The target is a putative Se/S carrier protein-like domain-containing protein from Gammaproteobacteria, possibly a single domain of it: MTASAVTAMDYIVTFTSSHFALKAESALKKAGMASRLISAPRAISSQCGFCLLLENCDCQDLANKLELLTVAFSHIYTRQLIDGVKHYAQQD

The starting design is an 89-residue minibinder: NPPTPEEIFDIINMIKQLIRDARKILRGFLANRSKKKKYLKDMKSMAEAVKELGKNKKPILEASPEAMALFKQLKKEVKKYLKIIKLLN

Co-folded model of the target and the binder:
């Protein structure tokens, strides 16, 4: 266990179609993981205008967990609030 | 807990996008009927997602007449498009 890397992060997951986003939210809910459907931020390029936001998530290897849940996602971003300004970084 | 204004705004936009995506699936089928099995699978997946939306977001849908109206429109359109794809060869 590495305590030095334990920073809960906000994650945004993108999708190619809105029904995949909806199915992903349902799958995460069943797995006990909190998420919320949001409009895709302007800073993020997405084929559909909808994303999942996972706030304050201690998510080691989120991509792998989504794949294990059979979630059809496109990309994963981290979101950081720095001085009240949102910064997005693509992780894949 | 009552829905927040942000949650209501987001579900309305989500339903609008689902309507657009359902129409896109139908247009794709009509442009390439040889891929009927693909488009039928896509529309059935959409229908399943719409059913889950009605279950999981019921309090939010009921809190907004606009969201409920759009949701009913979405259900009607997906049902209609599913019939069209099933009927045509």
């Amino acid at each position: 266990m590495t305590a030095s890397a334990v920073t809960a992060m906000d994650y945004i997951v993108t999708f190619t179609s809105s029904h995949f986003a909806l199915k992903a939210e349902s799958a995460l809910k069943k797995a006990g993981m909190a998420s919320r459907l949001i409009s895709a931020p302007r800073a993020i390029s997405s084929q559909c205008g909808f994303c999942l936001l996972l706030e304050n998530c201690d998510c080691q290897d989120l991509a792998n967990k989504l794949e294990l849940l059979t979630v059809a996602f496109s990309h994963i971003y981290t979101r950081q609030l720095i001085d009240g300004v949102k910064h997005y970084a693509q992780q894949d | 807990n009552p829905p927040t204004p942000e949650e209501i705004f987001d579900i309305i936009n989500m339903i609008k996008q689902l309507i657009r995506d359902a129409r896109k699936i139908l247009r794709g089928f009509l442009a390439n009927r040889s891929k009927k099995k693909k488009y039928l699978k896509d529309m059935k997946s959409m229908a399943e997602a719409v059913k889950e939306l009605g279950k999981n977001k019921k309090p939010i849908l009921e809190a907004s007449p606009e969201a409920m109206a759009l949701f009913k429109q979405l259900k009607k359109e997906v049902k209609k498009y599913l019939k069209i794809i099933k009927l045509l060869n």

The site combines a helical stretch of the target (Ser18, His19, Phe20, Leu22, Lys23, Glu25 and Ser26) with loop residue Ser17 and strand residues Leu37, Ile38, Ser39 and Phe50. The binder meets it with helices 1 and 2. Each candidate carries one binder mutation and is compared with the current lead, which at first is the starting design. All structures and binding outcomes here are computed, and none is measured.

Binder Glu52, in helix 2, only grazes target Ser26. What does p.Glu52Ile do?

Prediction: The candidate is a better predicted binder and becomes the current lead. Ile52 rests against target Lys23 and Ser26. A branched hydrocarbon probably covers the nonpolar stem of the lysine better than a charged group that prefers to stay in water.

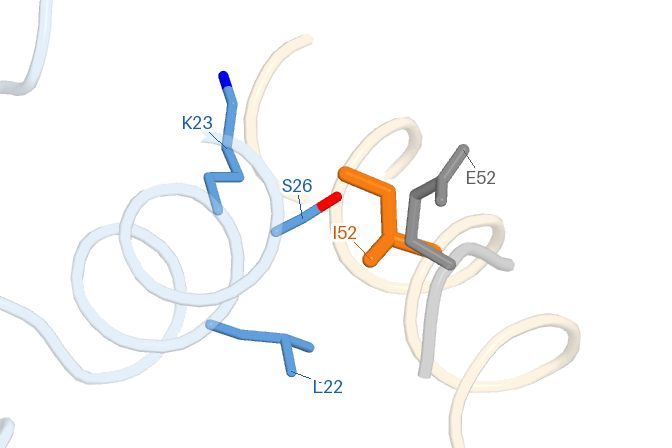
Mutation p.Glu52Ile, with the old side chain in gray, the new one in orange, and target Leu22, Lys23 and Ser26 in blue. Here and below, any dashes link polar atoms that lie close in one sampled model; the text counts only contacts that most of the models share.

In helix 1, binder Met14 lies against target Leu37 and Phe50. How does p.Met14Phe fare?

Prediction: It gives a better predicted binder, so Phe14 joins Ile52 in the current lead. The ring keeps the strand contacts and also reaches target Ser18 and Leu22. Its broad, rigid face seems to fill the space between the target's helix and strands.

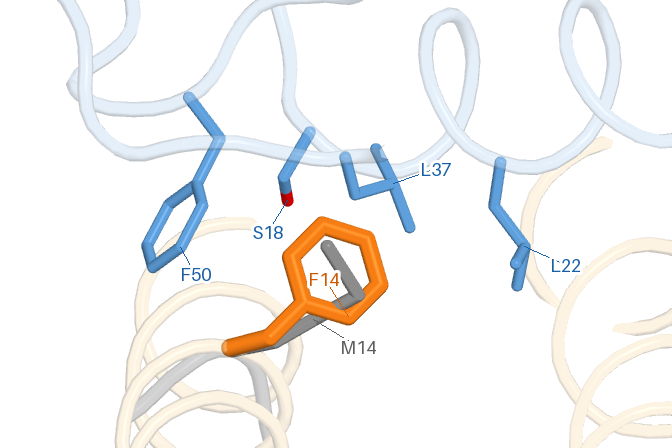
Mutation p.Met14Phe beside target Ser18, Leu22, Leu37 and Phe50.

The methyl group of binder Ala49, in helix 2, meets target His19 and Lys23. What follows from p.Ala49Phe?

Prediction: This is a far poorer predicted binder, and Ala49 stays. The modelled placement is too uncertain to assign contacts to Phe49. The ring may simply need more room than the target's helix leaves.

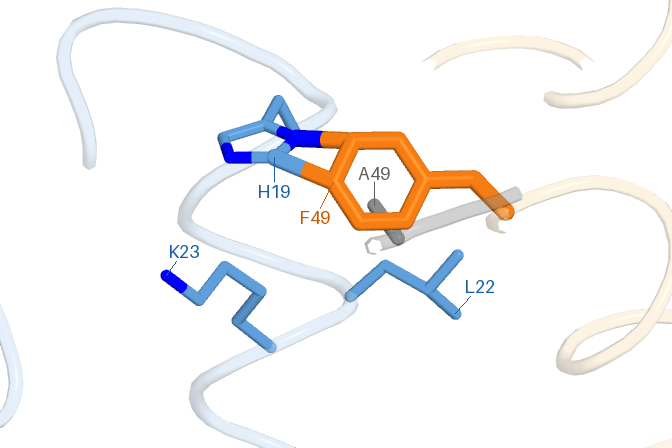
Mutation p.Ala49Phe with target His19, Leu22 and Lys23.

Binder Phe14 spans target Ser18, Leu22, Leu37 and Phe50. How does p.Phe14Val compare?

Prediction: A far poorer predicted binder results, and Phe14 is kept. Val14 reaches only target Leu37 and Phe50. Binder Gln17 also loses its contact with target Ser18, and binder Asp21 its hydrogen bonds to that serine, suggesting that a short side chain here unsettles the neighboring part of helix 1.

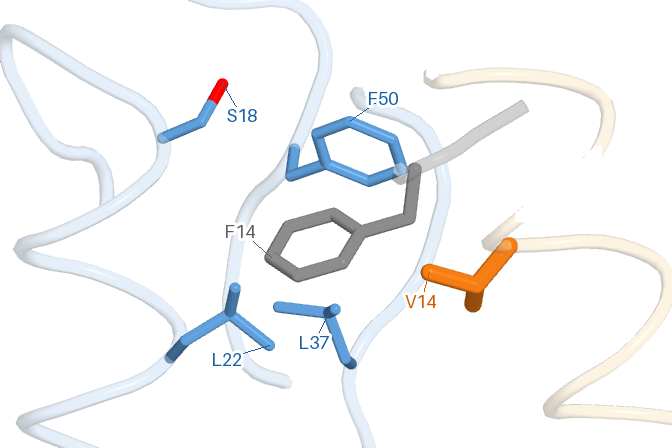
Mutation p.Phe14Val among target Ser18, Leu22, Leu37 and Phe50.

Binder Ile52 leans on target Lys23 and Ser26. What is the effect of p.Ile52Val?

Prediction: Valine makes a poorer predicted binder, so Ile52 remains. Val52 only brushes target Leu22 and Ser26. Both side chains are branched and nonpolar, which points to reach as the likely difference.

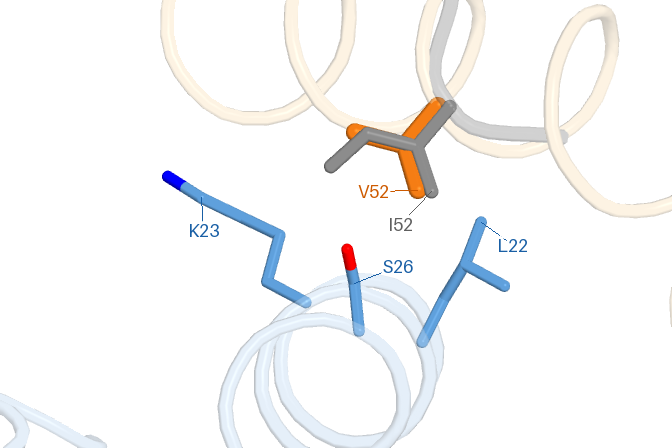
Mutation p.Ile52Val near target Leu22, Lys23 and Ser26.

Binder Lys58, in helix 2, has no persistent contact with the target. What happens with p.Lys58Ala?

Prediction: Predicted binding is about the same, and the current lead stands. Ala58 likewise finds no regular partner, which may explain the tolerance. A hydrogen bond appears between binder Ser45 and target His19, without evident benefit.

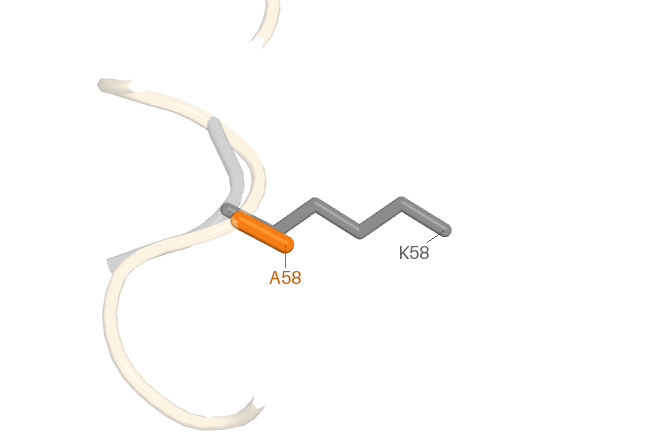
Mutation p.Lys58Ala, with no target residue near enough to draw.

Binder Asp10, in helix 1, makes only glancing contact with target Phe50. Where does p.Asp10Phe rank?

Prediction: It is a better predicted binder, and the current lead now carries Phe10, Phe14 and Ile52. Phe10 lies across target Leu37, Ile38 and Phe50, although binder Gln17 loses its contact with target Ser18. This nonpolar strand surface presumably suits an aromatic ring better than a carboxylate, which is costly to remove from water.

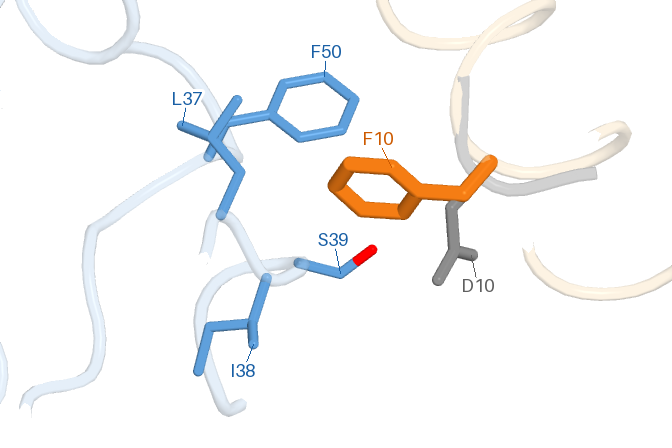
Mutation p.Asp10Phe beside target Leu37, Ile38, Ser39 and Phe50.

In the current lead, Gln17 of binder helix 1 sits against target Phe50. What does p.Gln17Ala do?

Prediction: The two designs are comparable predicted binders, and Gln17 stays. Ala17 still meets target Phe50, so the glutamine's amide appears to add little.

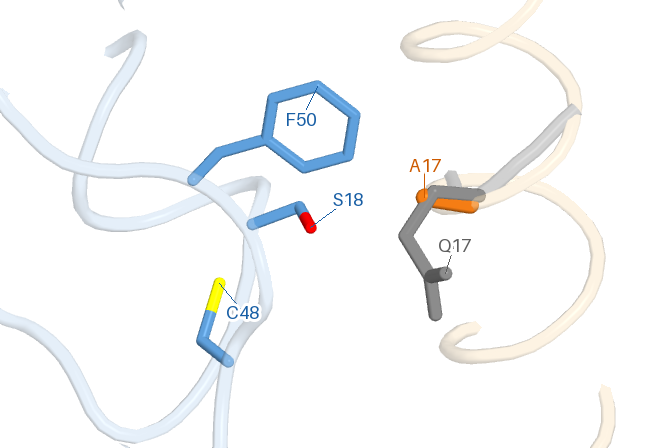
Mutation p.Gln17Ala with target Ser18, Cys48 and Phe50.

Farther along helix 1, binder Ile25 just reaches target His19. How does p.Ile25Val fare?

Prediction: Modelled binding hardly changes, and the mutation is not carried forward. Val25 has no lasting target contact, and binder Asp21 loses its hydrogen bond to the side chain of target Ser18 while keeping the backbone one. Neither loss seems to matter much.

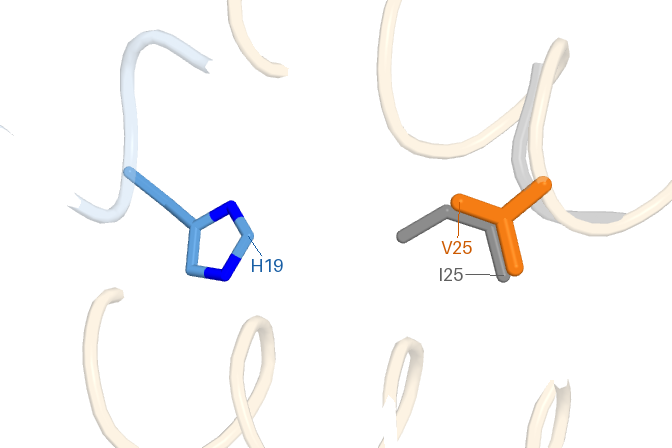
Mutation p.Ile25Val near target His19.

Binder Ala49 faces target His19 and Lys23, touching both. What comes of p.Ala49Val?

Prediction: The candidate is a far poorer predicted binder and is set aside. Val49 contacts target Leu22 as well as His19 and Lys23, so lost contacts do not explain the result. Even this modest extra bulk may crowd a closely fitted spot.

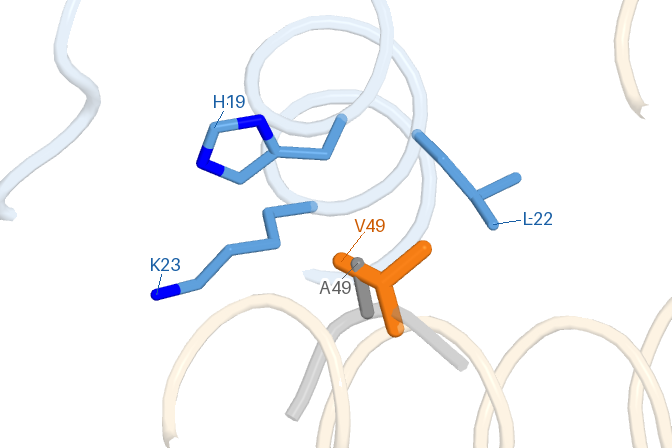
Mutation p.Ala49Val beside target His19, Leu22 and Lys23.

Binder Asn56, in helix 2, skims target Ser26. How does p.Asn56Ser compare?

Prediction: It is a similar predicted binder, leaving the current lead in place. Ser56 makes a faint contact with target Leu22 instead. Exchanging one marginal contact for another probably alters little.

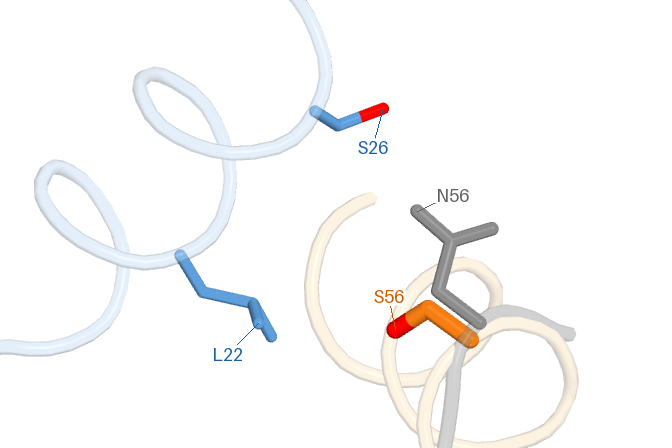
Mutation p.Asn56Ser with target Leu22 and Ser26.

With binder Ala49 still against target His19 and Lys23, what does p.Ala49Ile do?

Prediction: Isoleucine yields a far poorer predicted binder, and alanine is retained. Ile49 touches target His19, Leu22 and Lys23, while binder Ile52 loses its contact with that lysine. The larger side chain plausibly disturbs how helix 2 sits on the target.

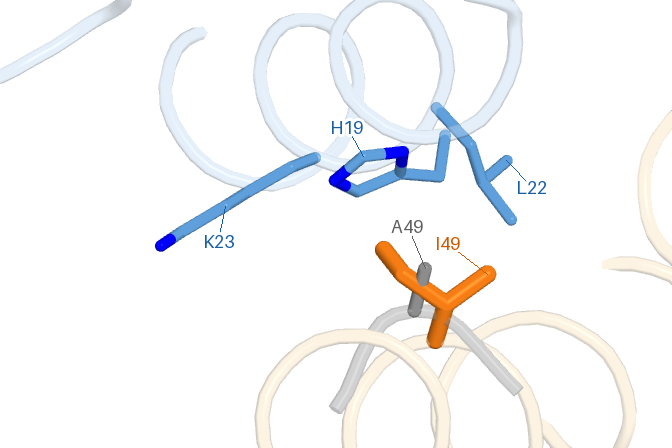
Mutation p.Ala49Ile among target His19, Leu22 and Lys23.

Binder Ile25 is in light contact with target His19. What follows from p.Ile25Met?

Prediction: The candidate is about level with the current lead in predicted binding, so Ile25 stays. Met25 also just brushes target His19, and the bond from binder Asp21 to the side chain of target Ser18 again drops out. Together with the valine result, this suggests a tolerant position at the rim.

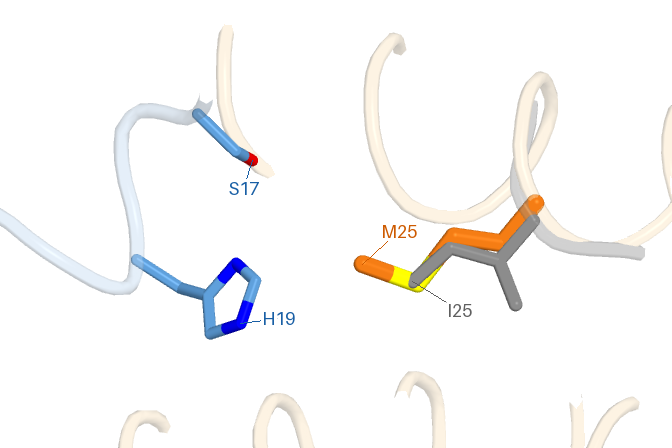
Mutation p.Ile25Met near target Ser17 and His19.

Binder Phe10 contacts target Leu37, Ile38 and Phe50. What is the effect of p.Phe10Ala?

Prediction: This is a poorer predicted binder, and Phe10 is kept. Ala10 scarcely reaches target Phe50. Binder Gln17 regains its contact with target Ser18, but that does not make up the difference. The advantage of phenylalanine over aspartate therefore seems to involve covering the strands, beyond merely removing a charge.

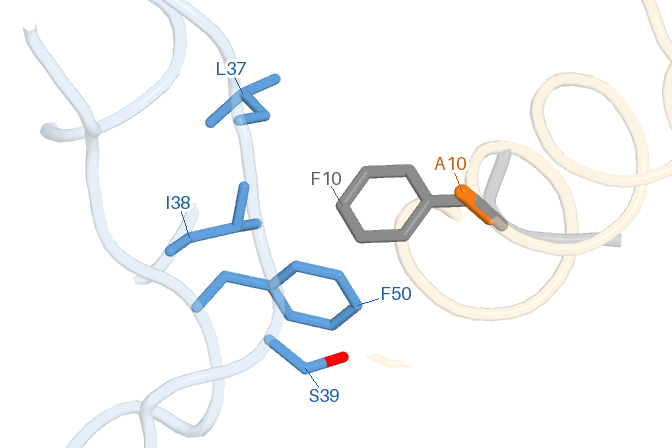
Mutation p.Phe10Ala with target Leu37, Ile38, Ser39 and Phe50.

Binder Glu48, in helix 2, forms a salt bridge with target Lys23. Where does p.Glu48Asp rank?

Prediction: It is a comparable predicted binder, and Glu48 remains. Asp48 forms the same salt bridge, perhaps because the flexible lysine can adjust to a shorter partner.

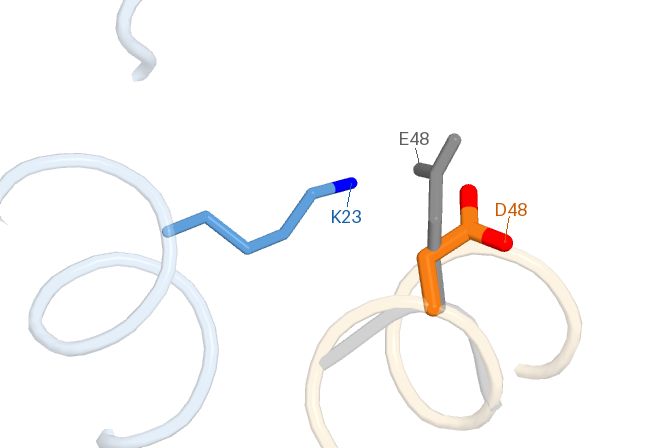
Mutation p.Glu48Asp beside target Lys23.

Binder Leu18, in helix 1, rests on target Ser18 and His19. What happens with p.Leu18Ile?

Prediction: Computed binding is essentially unchanged, and the current lead keeps Leu18. Ile18 makes only light contact with target Ser18 and Leu22. The contacts do not explain why this looser fit is tolerated.

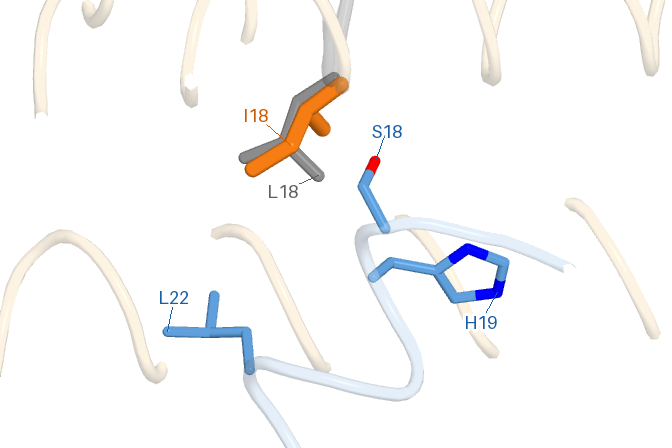
Mutation p.Leu18Ile with target Ser18, His19 and Leu22.

Binder Ala49 adjoins target His19 and the positively charged target Lys23. How does p.Ala49Glu fare?

Prediction: The result is a far poorer predicted binder, so Ala49 stays. Glu49 presses against target His19, Leu22 and Lys23 without forming a salt bridge. That lysine loses its hydrogen bond with binder Ser45 and its salt bridge with binder Glu48, and binder Ile52 loses contact with target Leu22. Crowding is the simplest inference that fits phenylalanine, valine, isoleucine and glutamate alike, and burying a charge may add to the cost here.

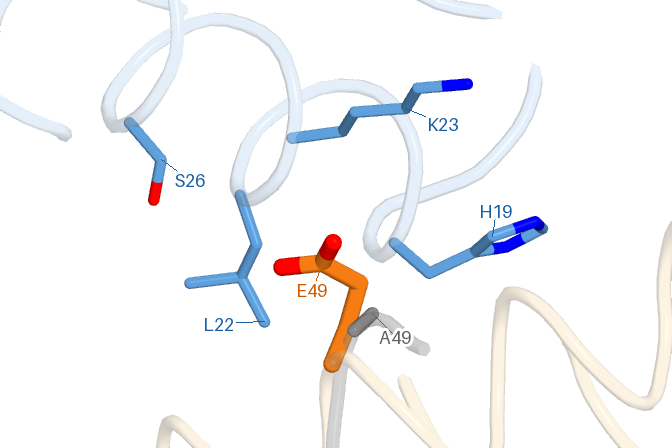
Mutation p.Ala49Glu near target His19, Leu22, Lys23 and Ser26.

Binder Asp21, in helix 1, hydrogen bonds to target Ser17 and to both the side chain and backbone of target Ser18. What does p.Asp21Tyr do?

Prediction: Tyrosine makes a far poorer predicted binder, and Asp21 is retained. Tyr21 lies against target Ser17 and His19, but the hydrogen bonds are gone. A compact carboxylate can accept bonds from hydroxyl and backbone groups where a loop enters a helix, a role the bulky ring apparently cannot fill.

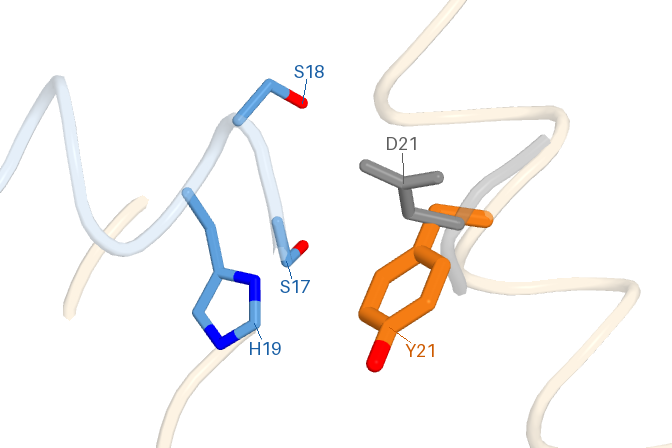
Mutation p.Asp21Tyr beside target Ser17, Ser18 and His19.

The best design of the series is p.Asp10Phe + p.Met14Phe + p.Glu52Ile, a far better predicted binder than the start, with a confidently modelled interface: NPPTPEEIFFIINFIKQLIRDARKILRGFLANRSKKKKYLKDMKSMAEAVKILGKNKKPILEASPEAMALFKQLKKEVKKYLKIIKLLN

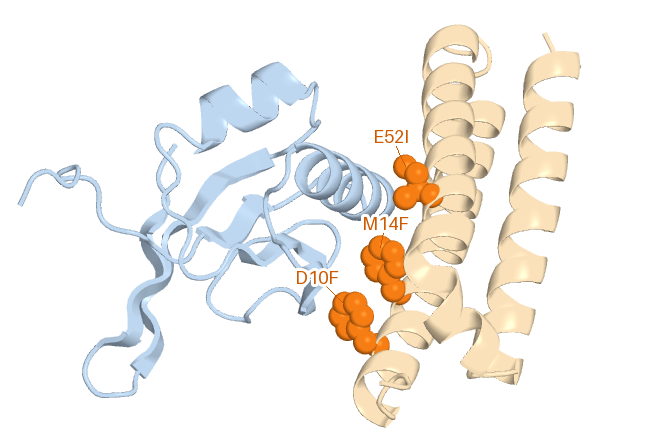
The whole final complex, with the target in pale blue, the binder in pale orange and the side chains that differ from the start as orange spheres.

Against this target, the predictions favor large aromatic side chains at binder positions 10 and 14. Phe10 covers target Leu37, Ile38 and Phe50, while Phe14 links that strand surface to target Ser18 and Leu22. Farther along helix 1, they favor the compact hydrogen bond acceptor Asp21 opposite target Ser17 and Ser18.

On helix 2, the predictions favor a very small residue, alanine, at position 49 against target His19 and Lys23, and a nonpolar side chain with the reach of isoleucine at position 52, over target Leu22, Lys23 and Ser26. Either acidic residue at position 48 pairs with target Lys23. Binder Ser45, Met46, Leu53 and Lys57 contact target Lys23, His19, Leu22 and Glu25, respectively, but no candidate tests their importance. The substitutions tried at binder positions 17, 18, 25, 56 and 58 make little predicted difference.

The changes to avoid, by these predictions, are shrinking binder residues 10, 14 or 52, trading the hydrogen bonds of Asp21 for a bulky ring, and enlarging Ala49, even when the larger residue touches more of the target.